The target is a bacterial YgiT-type zinc finger domain-containing protein.

Target sequence: MCGEHQVSKQWVPTTFEYDEDGVSIRVPNVYAWVCPQDGEASFTPETTDELIATVRELITPAKRARERRSMPTEYIVRVA

Starting antibody Fv, numbered sequentially along each chain: VH: QVQLVQSGAEVKKPGSSVKVSCKASGDSFTLYRFSWVRQAPGQGLEWMGGIDLILDKPNYAPKFQDTVTITADKSTNTVYMEMRSLRSEDTAVYYCASMPVGPSRFRRRRPWGQGTLVTVSS VL: QSALTQPASVSGSPGQSITISCTGTSSSIVDYDTVSWYQQHPGKAPKLMIFDVSKRPSGVSNRFSGSKSGNTASLTISGLQVEDEADYYCSSRIKDSNNVVFGGGTKLTVL

The predicted pose of the binder on its target:
Amino acid sequence: MCGEHQVSKQWVPTTFEYDEDGVSIRVPNVYAWVCPQDGEASFTPETTDELIATVRELITPAKRARERRSMPTEYIVRVA
Amino acid sequence: QVQLVQSGAEVKKPGSSVKVSCKASGDSFTLYRFSWVRQAPGQGLEWMGGIDLILDKPNYAPKFQDTVTITADKSTNTVYMEMRSLRSEDTAVYYCASMPVGPSRFRRRRPWGQGTLVTVSS
Amino acid sequence: QSALTQPASVSGSPGQSITISCTGTSSSIVDYDTVSWYQQHPGKAPKLMIFDVSKRPSGVSNRFSGSKSGNTASLTISGLQVEDEADYYCSSRIKDSNNVVFGGGTKLTVL
Repeated sequence: MCGEHQVSKQWVPTTFEYDEDGVSIRVPNVYAWVCPQDGEASFTPETTDELIATVRELITPAKRARERRSMPTEYIVRVA
Repeated sequence: QVQLVQSGAEVKKPGSSVKVSCKASGDSFTLYRFSWVRQAPGQGLEWMGGIDLILDKPNYAPKFQDTVTITADKSTNTVYMEMRSLRSEDTAVYYCASMPVGPSRFRRRRPWGQGTLVTVSS
Repeated sequence: QSALTQPASVSGSPGQSITISCTGTSSSIVDYDTVSWYQQHPGKAPKLMIFDVSKRPSGVSNRFSGSKSGNTASLTISGLQVEDEADYYCSSRIKDSNNVVFGGGTKLTVL
């Protein structure tokens, strides 16, 4: 249950976004329990572990890329 | 919904240390960033530092760099702030506050703990 | 001498609109896209009212709005109510850092 009127959370895909020091890591299509009223997301423990690992693996190379490049740059990793 | 419950008030002598705890309830503790903010009597809010639990990386305001240590225990969902070499001017209410790291939404809750009074006197 | 400057006090009458300013000393120090506003009643913890300049968390009245122009962020409270009487703080991230700074606070009095 979520929100001020006891609305049920829905199991839907959402985008996880992590920002640090002007670097952003986005992971789309992550399933979570999402409140339709305020957008609050609850991730399962398994998904949480995967997101942490993803951020830890990508943040150092992303920061290095930012230092090397003079303009906004996106790196896209497609896994399916 | 994340709720933050802090440890109780403390009375300390100058030169000693204090360790304040902040226990988070709710899911996904490690997807949060926590801050410690203090408020001396009659004064404004002062950011002391924080911790990023995804990277397990603390950061500090320069004023507190040498006297404050911020840590977390993921097994108990608890964040700690330890302040050493206490002086009377460190008398304040110490707050923890959290910001979830998650999906892009316009409406996010960022709760604060109830505060912990630390009194430093002889 | 905070990097963010607020007026010490503002006042208004019920039903009026008021604005509280938060001005930085230099645009090169503070990331003005990350300005937040907090409300604090006496004896209570601060409550987040606005984040990322103009976004409202769930449960915050639309009478509270935020904006920025240049080095100045503004909190506007419309339809002022007696319970809006509180201290208000702005905060922002330091540019290229995860460090945060608070403004000195503004006492709002509702007359």

All structures and effects of edits here are computed predictions, not measurements.

## Round 1: heavy 53

Heavy Leu53Asn changes a CDR-H2 residue that only grazes target Arg56. The edit is expected to weaken the complex. Asparagine grazes the same residue, and heavy Phe106 gains contact with target Ala41, so the contacts do not explain the loss.

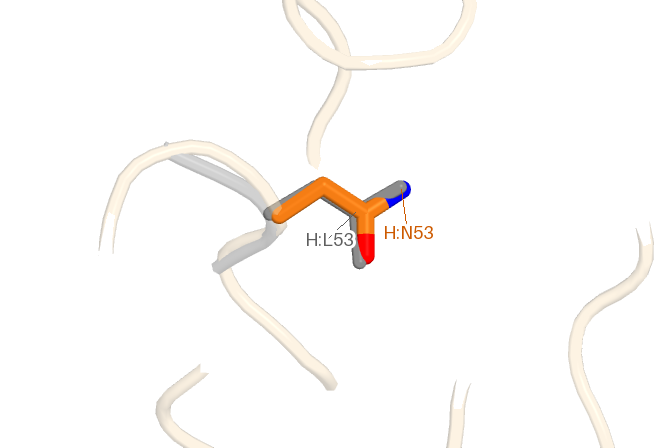
Heavy Leu53Asn, with the old side chain gray and the new one orange; target residues, blue in other close-ups, are too distant to appear. These views use one predicted model apiece and draw its polar contacts as dashes; the text follows the consensus of the predictions, so the two can differ.

## Round 2: heavy 52

Heavy Asp52Glu lengthens a side chain that touches and hydrogen-bonds to target Tyr18. The variant's predicted hold on the target is weaker. Glutamate keeps the packing but loses the hydrogen bond, which probably outweighs a new salt bridge between heavy Lys57 and target Asp21.

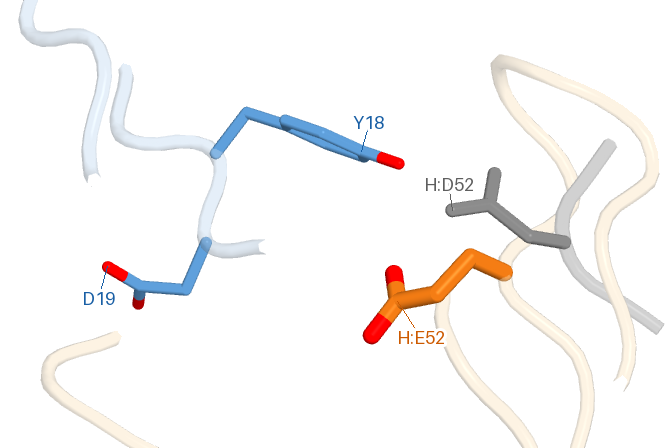
Heavy Asp52Glu beside target Tyr18 and Asp19.

## Round 3: all three heavy loops

The edits are heavy Ser28Asp/Asp52Val/Leu55Phe/Pro103Leu. On the target, the serine hydrogen-bonds to the Phe43 backbone, the aspartate bonds to Tyr18, the leucine rests on Tyr18 and Arg56, and the proline brushes Glu17.

Predicted affinity is lower than for the best design so far. Phenylalanine adds target Val55, and the new leucine reaches target Thr14, Thr15 and Ala41. Valine cannot hydrogen-bond to target Tyr18, a plausible cause, though not an isolated one.

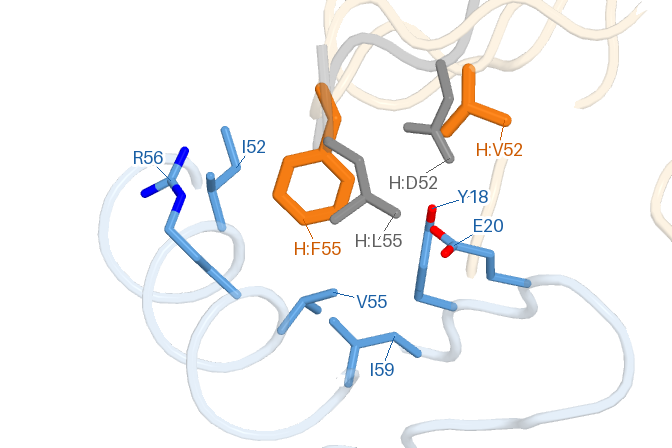
Heavy Asp52Val/Leu55Phe near target Tyr18, Val55 and Arg56.

## Round 4: heavy 52 and 103, light 58

Heavy Asp52Val/Pro103Leu returns with light Ser58Ile, whose serine skims target Asp38. The computed verdict is reduced binding. Isoleucine packs against that aspartate, but hydrogen bonds to target Tyr18 and the Phe43 backbone disappear, and the added packing seems not to compensate.

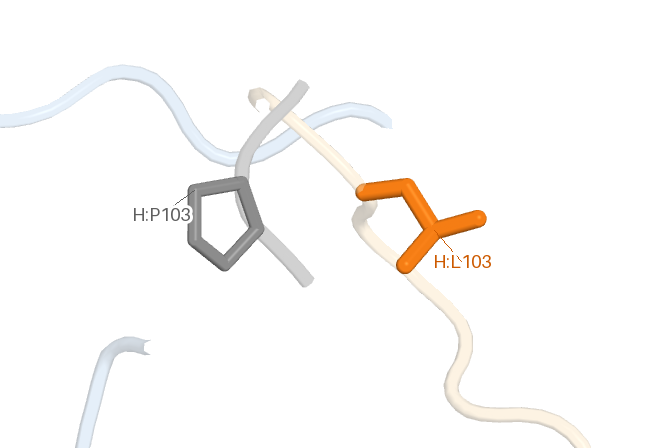
Heavy Pro103Leu, with the old binder overlaid on the new pose and no target residue near enough to draw.

## Round 5: heavy 52, 55 and 105

Heavy Asp52Ser/Leu55Asn/Arg105Met replaces two neighbors of target Tyr18 and an arginine with no stable partner. Introducing these edits keeps predicted affinity about the same, so the starting design stays.

The pose shifts and the serine makes no lasting contact. However, asparagine hydrogen-bonds to target Tyr18 and Glu20, and methionine engages target Thr15 and Glu17. The asparagine may be taking over the old aspartate's role.

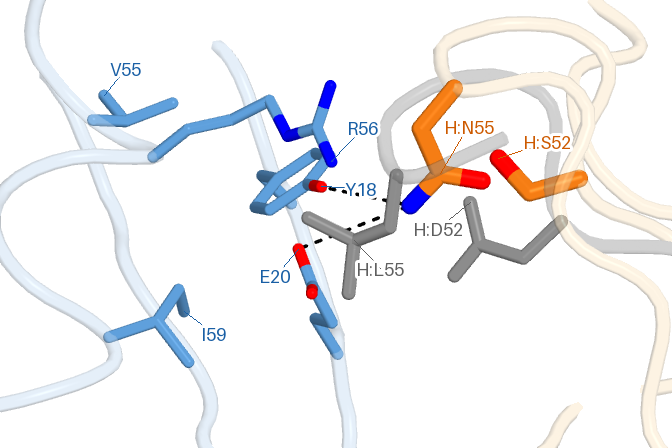
Heavy Asp52Ser/Leu55Asn near target Tyr18, Glu20 and Arg56.

## Round 6: CDR-H3

Heavy Val101Phe/Phe106Tyr/Arg107Leu changes three residues that lack consistent target contact. The set is expected to strengthen the complex and is carried forward.

Phenylalanine lies against target Phe16 and Tyr18, tyrosine meets target Glu40, and leucine brushes target Asp38. Heavy Ile54 also reaches target Phe16. Covering the aromatic pair more fully probably helps, although no single edit can be credited.

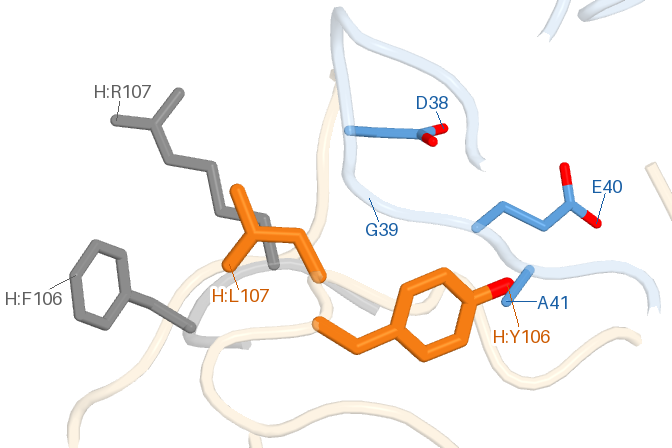
Heavy Phe106Tyr/Arg107Leu near target Asp38 through Ala41, with the old binder overlaid on the new pose.

## Round 7: heavy 55 and 102, light 98

Heavy Leu55Tyr/Gly102Leu comes with light Asn98Arg. The original leucine contacts target Tyr18 and Arg56, the glycine pairs backbones with target Glu17, and the asparagine hydrogen-bonds to target Glu20.

This variant's modelled hold is far weaker. No reliable pose emerges, so its contacts are unknown. All three replacements are larger, making crowding one possibility.

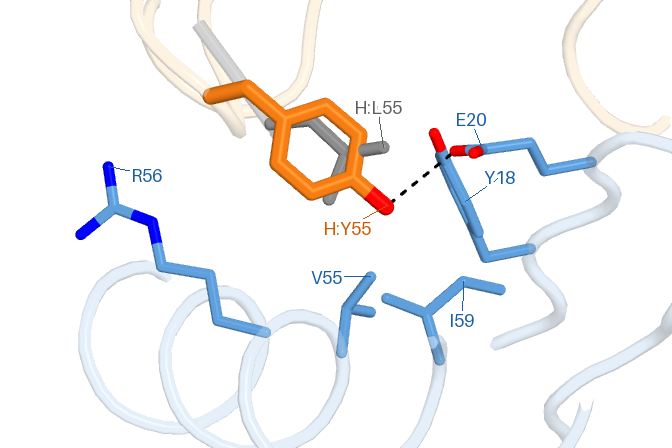
Heavy Leu55Tyr with target Tyr18, Glu20 and Arg56.

## Round 8: light 98

Light Asn98Asp alters only the asparagine bonded to target Glu20. Against the best design so far, computed affinity is lower. Aspartate still touches the glutamate, but like charges replace the hydrogen bond, suggesting repulsion.

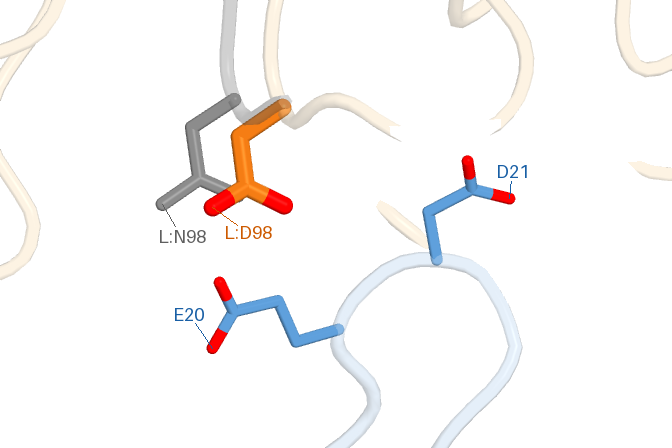
Light Asn98Asp beside target Glu20 and Asp21.

## Round 9: heavy 28

Heavy Ser28Asn changes the CDR-H1 serine bonded to the backbone of target Phe43. The predicted verdict is improved binding, and the edit is kept. Asparagine preserves that bond, packs against the same residue and adds a hydrogen bond to target Thr48. Its longer amide side chain apparently bridges both partners.

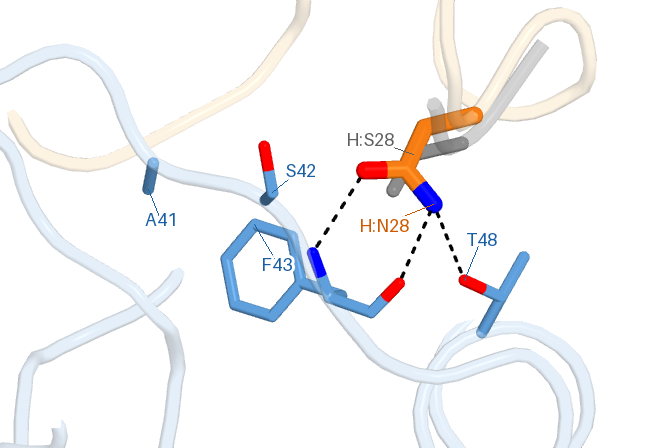
Heavy Ser28Asn beside target Ser42, Phe43 and Thr48.

## Round 10: CDR-H2 and heavy 102

In heavy Asp52Ser/Leu53Pro/Lys57His/Gly102Pro, the old residues respectively bond to target Tyr18, graze Arg56, form a salt bridge with Glu20 and pair with the Glu17 backbone. Introducing the set lowers predicted affinity.

Serine retains its predecessor's bond, but histidine offers only a hydrogen bond in place of the salt bridge. Heavy Pro53 makes no stable contact, and heavy Pro102 touches target Glu17 and Asp19 without backbone pairing. Heavy Ile54 and Phe101 both leave target Phe16, so several losses may contribute.

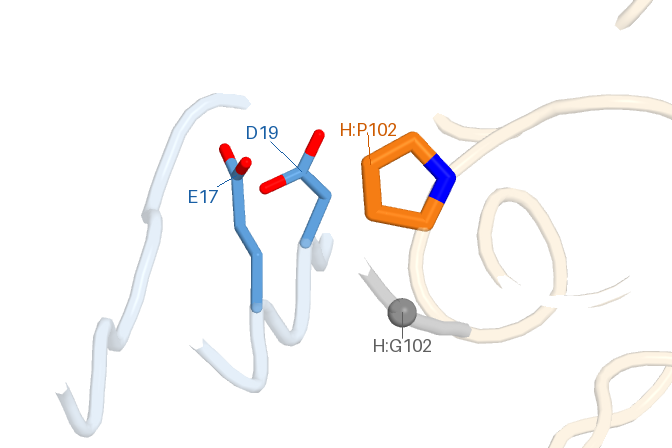
Heavy Gly102Pro near target Glu17 and Asp19, with the old binder overlaid on the new pose.

## Round 11: heavy 30, 102 and 106

Before heavy Thr30Ala/Gly102Ser/Tyr106Phe, the threonine skims target Thr48 and Ile52, the glycine bonds to target Glu17, and the tyrosine rests on target Gly39. The edits are expected to leave the complex about as stable, and are not kept.

Alanine skims the same residues, while serine and phenylalanine lose steady contact. The glycine's bond and the tyrosine's packing therefore seem dispensable here.

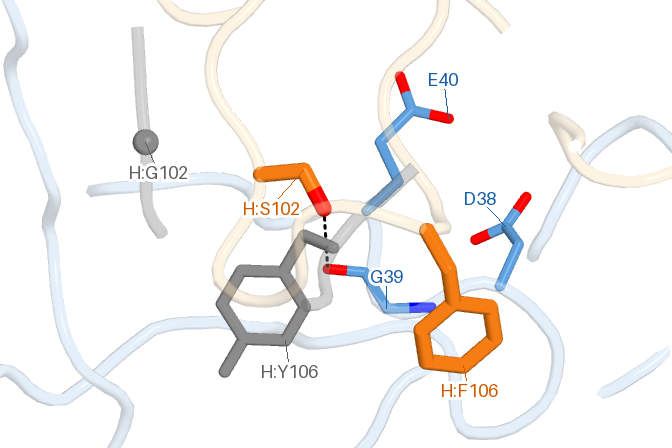
Heavy Gly102Ser/Tyr106Phe with target Asp38, Gly39 and Glu40, the old binder overlaid on the new pose.

## Round 12: heavy 54, 55 and 105, light 97

Heavy Ile54Leu/Leu55Met/Arg105Gly comes with light Ser97Thr. The isoleucine and leucine together cover target Phe16, Tyr18, Ile52, Val55 and Arg56, where a strand meets a helix. The arginine has no steady partner, and the serine brushes target Asp21.

The predicted hold is stronger, making this the best design so far. The edited positions keep their contacts, but heavy Arg33 gains a salt bridge to target Asp19, and heavy Ser104 bonds to the target Thr15 backbone. The benefit may be indirect, perhaps because glycine lets CDR-H3 settle against the strand.

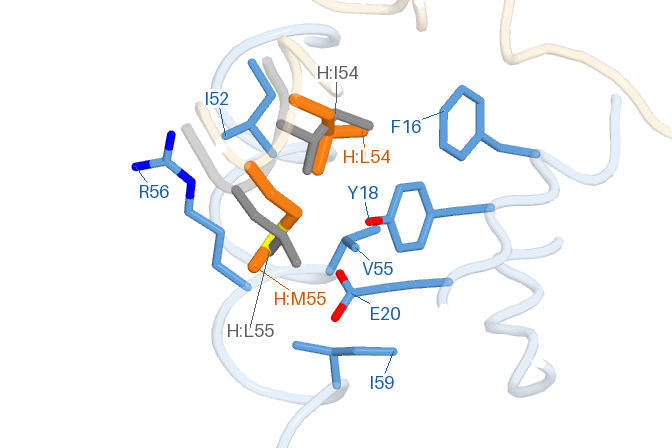
Heavy Ile54Leu/Leu55Met against target Phe16, Tyr18, Ile52, Val55 and Arg56.

## Round 13: light 98 revisited

Light Asn98Asp now replaces an asparagine that touches target Glu20 and hydrogen-bonds with target Asp21. Modelled affinity falls below that of the best design so far. Aspartate keeps the packing but loses a hydrogen bond and brings negative charge near target Asp21, again suggesting repulsion.

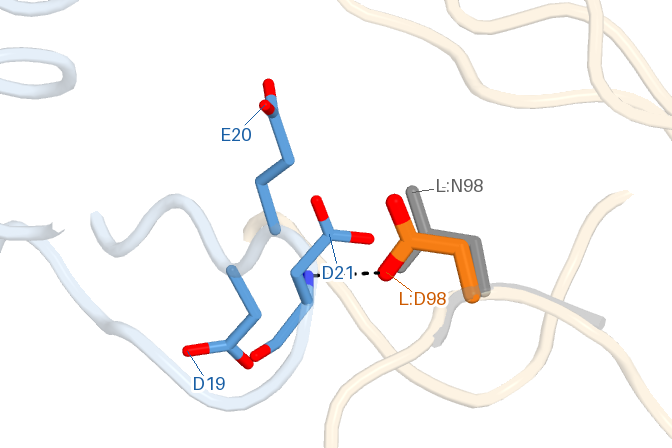
Light Asn98Asp beside target Asp19, Glu20 and Asp21.

## Round 14: heavy 108

Heavy Arg108Pro replaces an arginine lying against target Gly39 and Glu40. The computed verdict is greatly reduced binding. Proline makes no lasting contact, heavy Asp27 leaves target Ser42, and heavy Arg33 loses its salt bridge. These scattered losses suggest that proline's constrained backbone disturbs the wider fit.

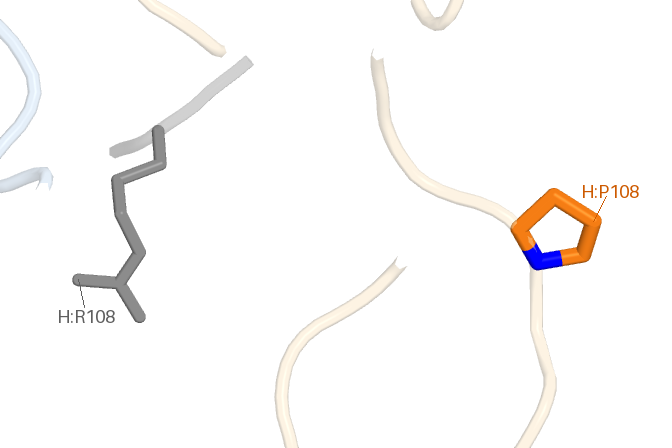
Heavy Arg108Pro, with the old binder overlaid on the new pose and no target residue near enough to draw.

## Round 15: CDR-H3 and CDR-L3

Heavy Pro103Thr/Ser104Glu joins light Asp96Asn/Asn98Asp. On the target, the proline contacts Thr14, Ala41 and Phe43, the serine bonds to Thr15, the aspartate pairs with Arg66, and the asparagine meets Glu20 and Asp21. Introducing the edits lowers expected affinity.

Threonine bonds to the target Gly39 backbone, and glutamate forms a salt bridge with target Arg26. However, the bridge to target Arg66 disappears, and light Asp98 sits near target Asp19 and Asp21. That last edit is unfavorable alone and probably contributes here.

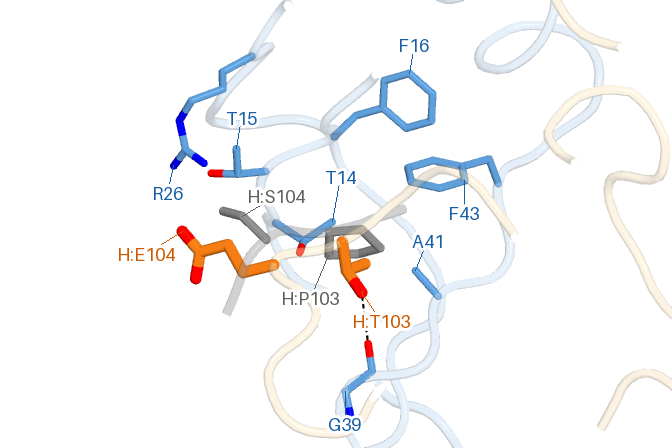
Heavy Pro103Thr/Ser104Glu near target Thr14, Thr15, Arg26 and Gly39.

## What the predictions favor

The best design overall comes from round 12 and is predicted to bind far better than the start. It carries heavy Ser28Asn/Ile54Leu/Leu55Met/Val101Phe/Arg105Gly/Phe106Tyr/Arg107Leu and light Ser97Thr.

Final sequence: VH: QVQLVQSGAEVKKPGSSVKVSCKASGDNFTLYRFSWVRQAPGQGLEWMGGIDLLMDKPNYAPKFQDTVTITADKSTNTVYMEMRSLRSEDTAVYYCASMPFGPSGYLRRRPWGQGTLVTVSS VL: QSALTQPASVSGSPGQSITISCTGTSSSIVDYDTVSWYQQHPGKAPKLMIFDVSKRPSGVSNRFSGSKSGNTASLTISGLQVEDEADYYCSSRIKDTNNVVFGGGTKLTVL

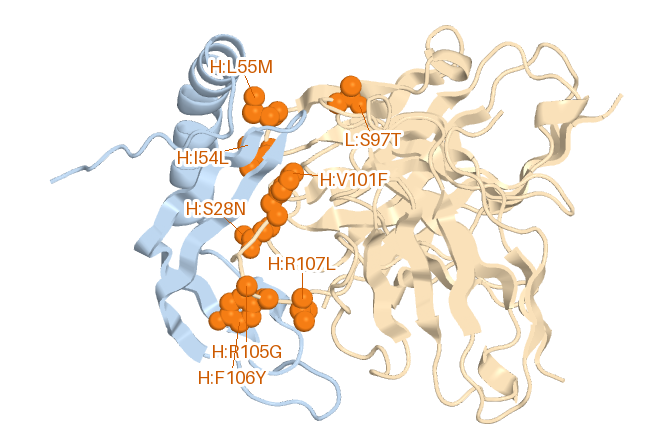
The final complex, with the target pale blue, the binder pale orange and side chains that differ from the start as orange spheres.

The predictions favor hydrophobic cover over target Phe16, Tyr18 and the adjoining helix, supplied by heavy Leu31, Leu54, Met55 and Phe101. Around that core, they favor an amide at heavy 28 bridging target Phe43 and Thr48, and a hydrogen-bond partner for target Tyr18, such as heavy Asp52. The target's acidic stretch, Asp19 to Asp21, suits positive partners (heavy Arg33, heavy Lys57 and light Arg93) and a neutral amide at light 98.

They disfavor aspartate at light 98, asparagine at heavy 53, losing the bond to target Tyr18 without replacement, and especially proline at heavy 108 or combined bulky replacements at heavy 55, heavy 102 and light 98.